Designing a minibinder against human interleukin-37

The target is human interleukin-37: VHTSPKVKNLNPKKFSIHDQDHKVLVLDSGNLIAVPDKNYIRPEIFFALASSLSSASAEKGSPILLGVSKGEFCLYCDKDKGQSHPSLQLKKEKLMKLAAQKESARRPFIFYRAQVGSWNMLESAAHPGWFICTSCNCNEPVGVTDKFENRKHIEFSFQPVCKAEMSPSEVSD

Our starting binder is: GITAEELRERMRRVELPPGKEFYANINERLLAYKLAEARSEEERRRAVAEMLESFRIMLERLRRAAQ

Nothing here is measured in a lab: the structures are computed, and so is the effect of each mutation.

We begin with L30N+S54M+R61K. Leu30, on the binder's second helix, rests against target Gly129. On its third helix, Ser54 hydrogen-bonds to the target backbone at Phe148, and Arg61 does so at Glu149, Asn150 and Lys152. The prediction on this target is a probable impairment, and a large one. The variant cannot be placed reliably, so the starting design remains the parent, the one we build on. Lost backbone bonds may be responsible, but we cannot separate the three mutations.

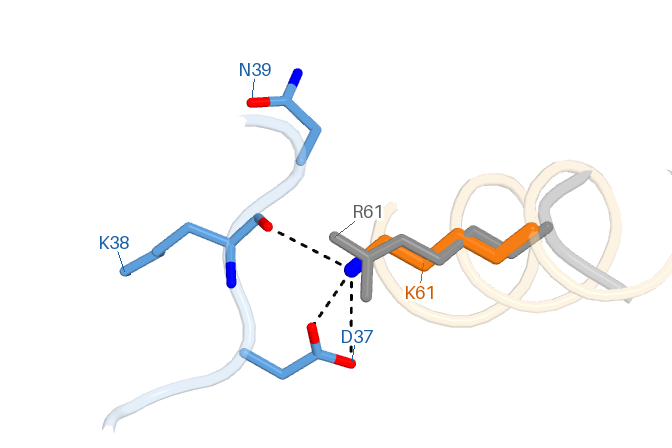
R61K, with the parent overlaid on the variant's pose, showing the old side chain in gray, the new in orange, and target Asp37, Lys38 and Asn39 in blue. Throughout, dashed lines are the polar contacts of just the one model drawn; the text counts only contacts that most of the models share.

Now take S54E alone, replacing the serine that bonds to the backbone of target Phe148. It is likely a major setback. Glu54 forms a salt bridge with target Lys147, but the backbone bond disappears, and binder Ile26 loses touch with target Phe148. An added charge pair apparently cannot replace a small side chain that fits close to the backbone.

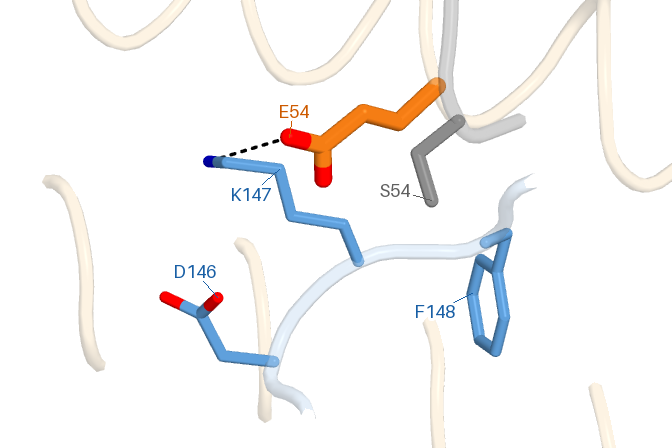
S54E beside target Asp146, Lys147 and Phe148.

E28R reverses a charge on the second helix, where Glu28 has no lasting contact with the target. Set against the parent, the variant is predicted to bind tighter, and we carry it forward. Arg28 finds no steady partner either, although binder Met51 now meets target Lys147 and binder Ser54 presses against target Phe148. The benefit seems indirect, and the contacts do not reveal its cause.

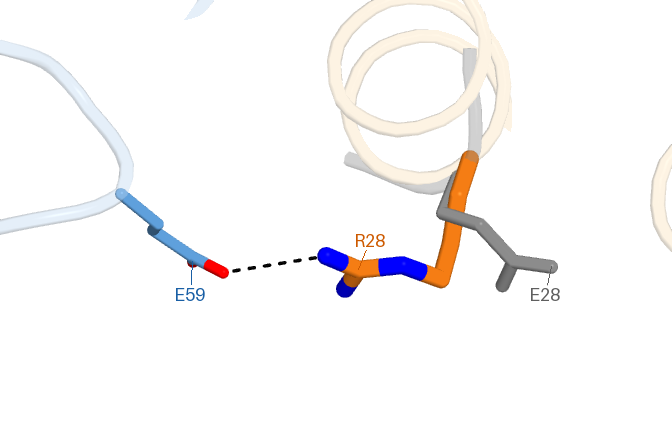
E28R shown with target Glu59.

With S54L, we replace a serine that now both touches target Phe148 and bonds to its backbone. The computed verdict on binding is strongly unfavorable. No dependable pose emerges. Leucine, like methionine and glutamate before it, is larger than serine and lacks its hydroxyl, so crowding and a missing hydrogen bond could explain all three results.

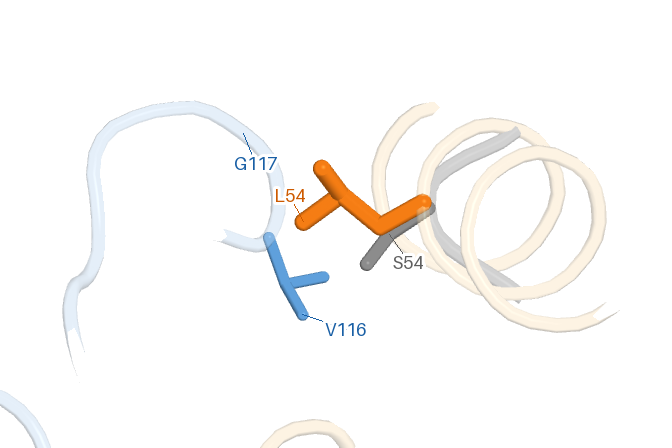
S54L with target Val116 and Gly117, the parent overlaid on the variant's pose.

Next is Y23L+N25Y+R61N. On the second helix, Tyr23 lies against target Met121 and Phe148 and hydrogen-bonds to Glu155, while Asn25 bonds to target Glu59. Binder Arg61 holds the backbone of the target loop around Asn150. These mutations are predicted to leave a far poorer binder than the parent. Its placement is uncertain. Leucine has no hydroxyl and asparagine lacks arginine's reach, so two anchors may be lost together.

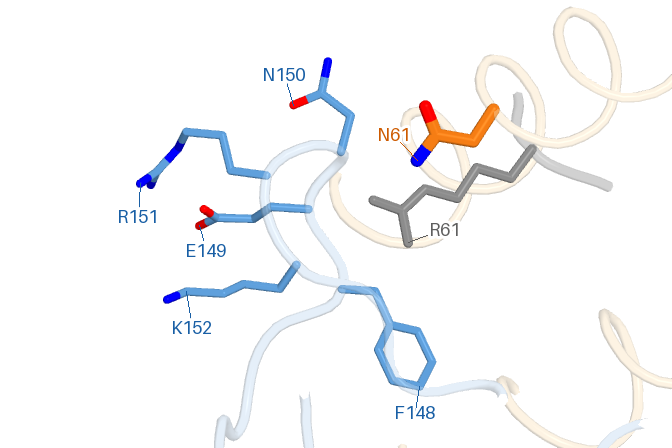
R61N with the target stretch from Phe148 to Lys152.

Consider F22I+L30M+Y33E+E60G. Along the second helix, Phe22 touches target Ala114, Val116 and Met121; Leu30 touches target Gly129; and Tyr33 covers target Pro128 and Gly129 while bonding to Lys60. Glu60, on the binder's third helix, has no regular target partner. The computed outcome is slightly positive for binding, and this becomes the parent. Ile22 retains target Val116 and Met121, Glu33 retains only target Pro128, and Gly60 stays unengaged. Met30, however, reaches target Phe131, Asp146, Lys147 and Phe148. Its flexible, nonpolar chain may offset the losses, though this trial does not isolate it.

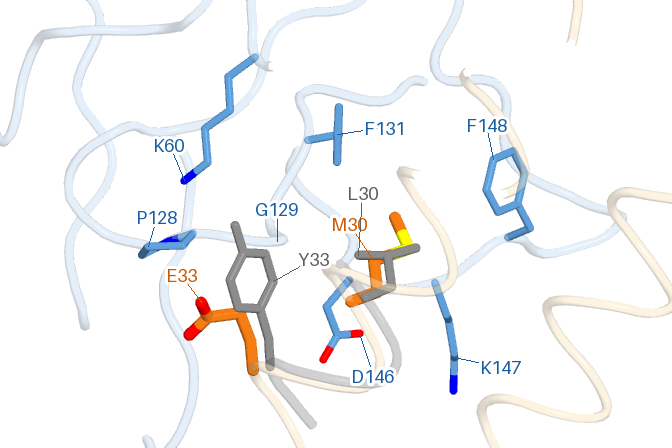
L30M+Y33E among target Lys60, Pro128, Gly129, Phe131 and Asp146 to Phe148.

I26L changes a second-helix residue that nestles against target Met121, Phe131 and Phe148. The prediction is a severe impairment. Leu26 keeps both phenylalanines but loses Met121, and binder Met30 comes away from target Phe148. Leucine and isoleucine have the same atoms and branch at different points, which suggests that this hydrophobic patch is sensitive to shape.

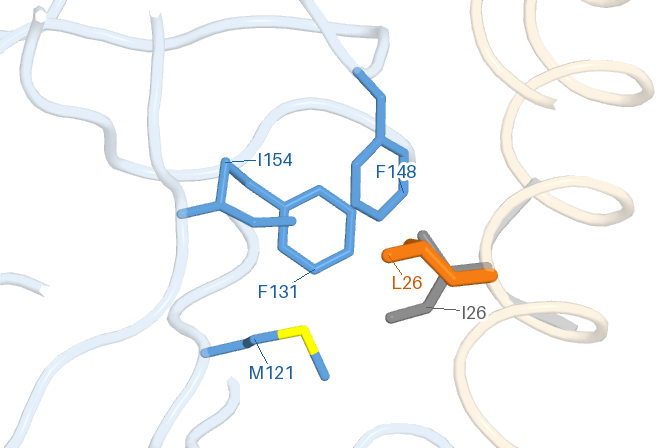
I26L with target Met121, Phe131, Phe148 and Ile154.

In Y23N, the outgoing tyrosine touches target Val116, Phe148 and Glu155, with a hydrogen bond to that glutamate. This is likely a large setback. The variant has no convincing pose. Asparagine can form hydrogen bonds, but it is probably too short to reach the same partner, and it has no ring to cover the nonpolar surface.

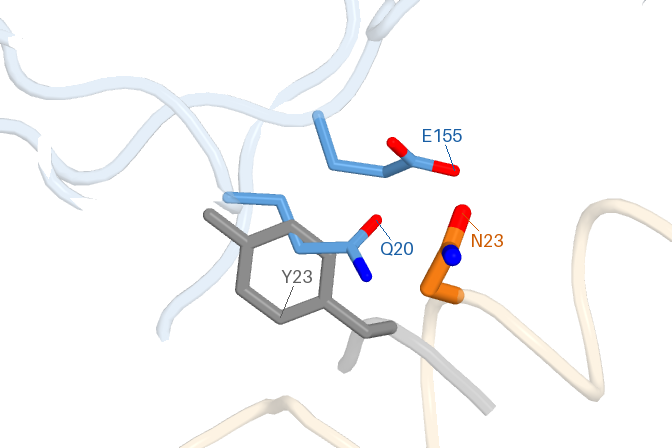
Y23N with target Gln20 and Glu155, the parent overlaid on the variant's pose.

I26V+M30F+I57Y+M58I changes four residues that all touch target Phe148. Ile26 and Met30 come from the second helix and also meet target Phe131, while Ile57 and Met58 come from the third. So how does the variant compare with the parent? It is expected to bind much more weakly. We have no trustworthy pose to inspect, but two new rings and altered branching plausibly spoil the fit around Phe148.

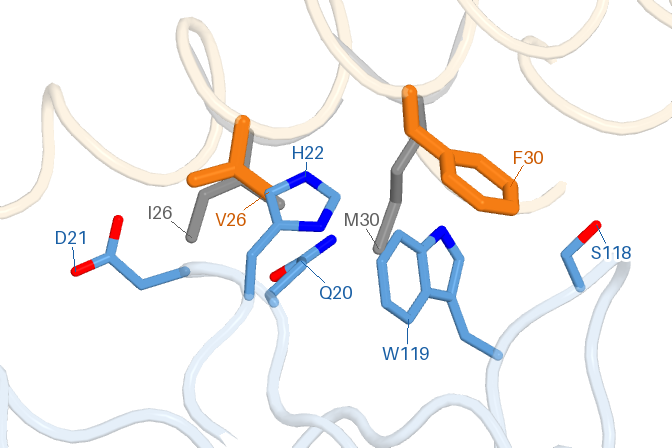
M30F+I26V with target Gln20, Asp21, His22, Ser118 and Trp119, the parent overlaid on the variant's pose.

That brings us to R8L+N27A+S40T. Arg8 in the binder's first helix and Ser40 in a loop make no sustained target contact, while Asn27 in the second helix leans on target Phe148. The modelled verdict is favorable, and all three enter the parent. Ala27 only grazes Phe148, and Leu8 and Thr40 remain unengaged. Binder Lys20 now meets target Val116, and binder Met51 meets target Lys147. Alanine favors helices and may let its neighbors settle, but the other two mutations could also contribute.

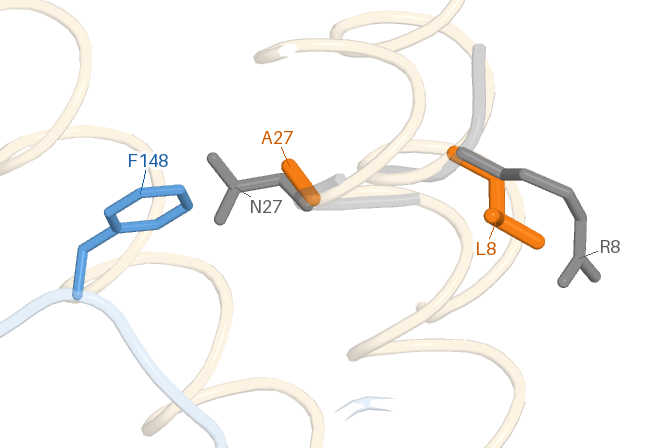
N27A+R8L shown with target Phe148.

Now L8R+M30R+E33F+K34R. Binder Leu8 has no steady target contact, Met30 sits against target Phe131 and Asp146 to Phe148, Glu33 touches target Pro128, and Lys34 forms a salt bridge with target Asp146. Computed against the parent, the outcome is negative for binding. Arg30 bonds to the target backbone at Gly129, Thr145 and Asp146 but gives up Phe148. Phe33 keeps the proline contact, Arg34 keeps the salt bridge but sits near the target's positive Lys147, and Arg8 finds no partner. Burying one charge and crowding another may cost more than the new bonds return.

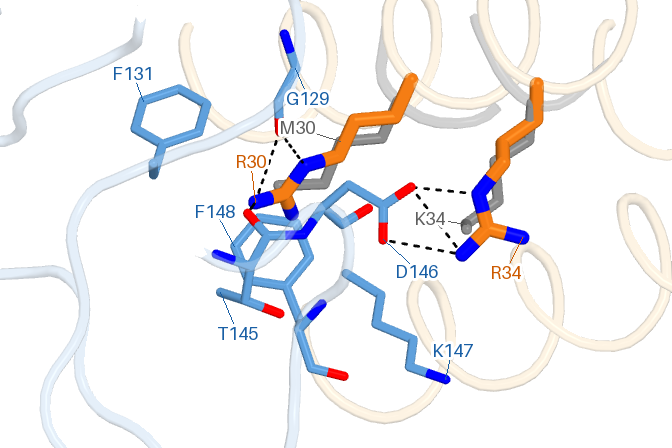
M30R+K34R with target Gly129, Phe131 and Thr145 to Phe148.

In R29T+E33Y+I57N+R61D, the parent's Arg29 pairs with target Glu123 and touches Lys60, and its Glu33 meets target Pro128. Its Ile57 lies along target Phe148 to Asn150, on the loop that binder Arg61 holds. We predict a much poorer binder. Tyr33 recovers its earlier contacts and Asn57 bonds to the backbone of target Phe148, but Thr29 and Asp61 scarcely reach the target. Losing both arginines' interactions is a plausible cause.

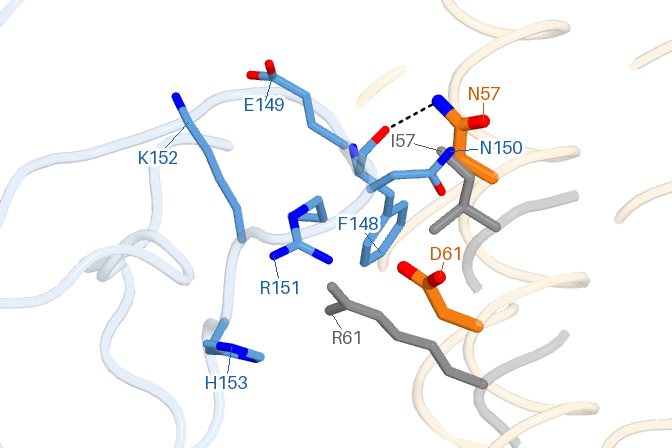
R61D+I57N with the target stretch from Phe148 to His153.

I22D+Y23I+I26Y alters one face of the second helix. Ile22 by now only brushes the target, while Tyr23 and Ile26 both cover target Met121 and Phe148. The computation points to a large impairment. The binder adopts a different pose, with all three new residues touching target Phe148, Asp22 near the like charge of target Glu149, and Tyr26 bonding to the backbone of target Ile154. Presumably the remodelled face no longer matches its original hydrophobic patch.

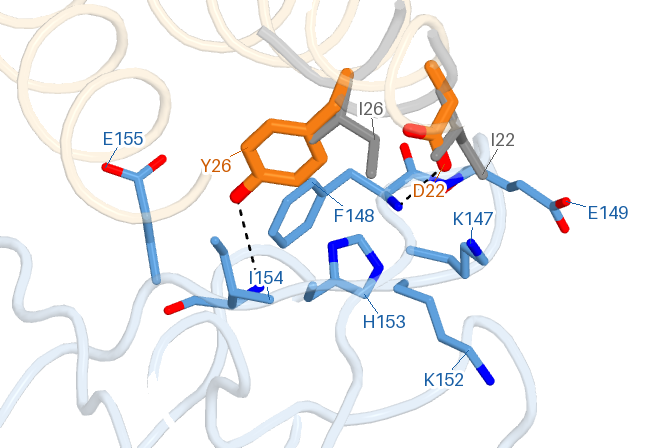
I26Y+I22D with target Lys147 to Glu149 and Lys152 to Glu155, the parent overlaid on the variant's pose.

E33V replaces the second-helix glutamate resting on target Pro128. It is likely a wash, so the parent stays. Val33 skims target Pro128, Gly129 and Trp130, and binder Met30 picks up target Gly129. This position seems to depend little on its charge.

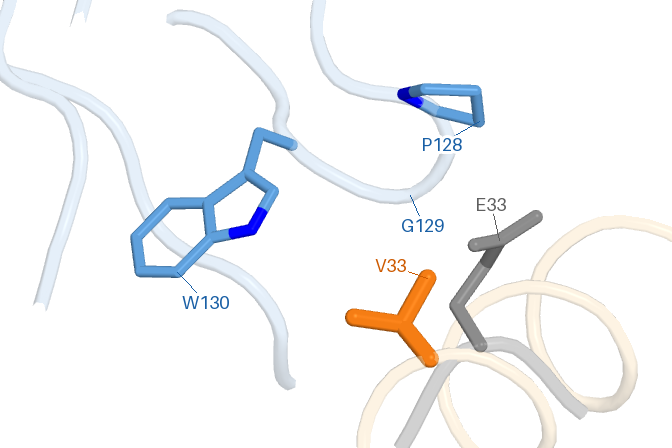
E33V beside target Pro128, Gly129 and Trp130.

The best design therefore carries R8L+F22I+N27A+E28R+L30M+Y33E+S40T+E60G. Its interface is modelled with confidence, and it is predicted to bind far better than the starting design.

Its sequence is: GITAEELLERMRRVELPPGKEIYANIARRMLAEKLAEARTEEERRRAVAEMLESFRIMLGRLRRAAQ

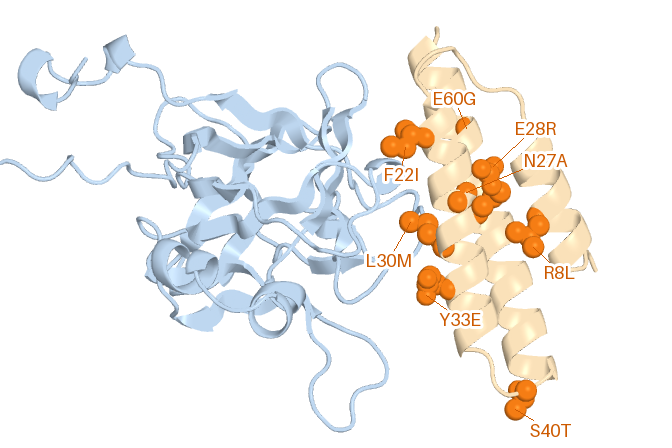
The whole final complex, with the target pale blue, the binder pale orange, and side chains that differ from the start as orange spheres.

So what does interleukin-37 want from a binder? The predictions favor two helices fitted closely around target Phe148. The clearest evidence, from single mutations, supports three binder residues: Tyr23, with a ring for packing and a hydroxyl for target Glu155; Ile26, branched to meet target Met121 as well as both phenylalanines; and a small Ser54 that bonds to the target backbone.

With less certainty, because these residues only change in groups, the predictions favor nonpolar Met30, Ile57 and Met58 around that core, a long Arg61 donating hydrogen bonds to the target loop, and positive Arg29 and Lys34 facing target Glu123 and Asp146. Binder position 33 appears more forgiving, and gains can come from outside the contact surface, as with Arg28. The predictions argue against enlarging binder position 54, reshaping the hydrophobic core, shortening the interface arginines, or trading nonpolar packing for extra polar contacts.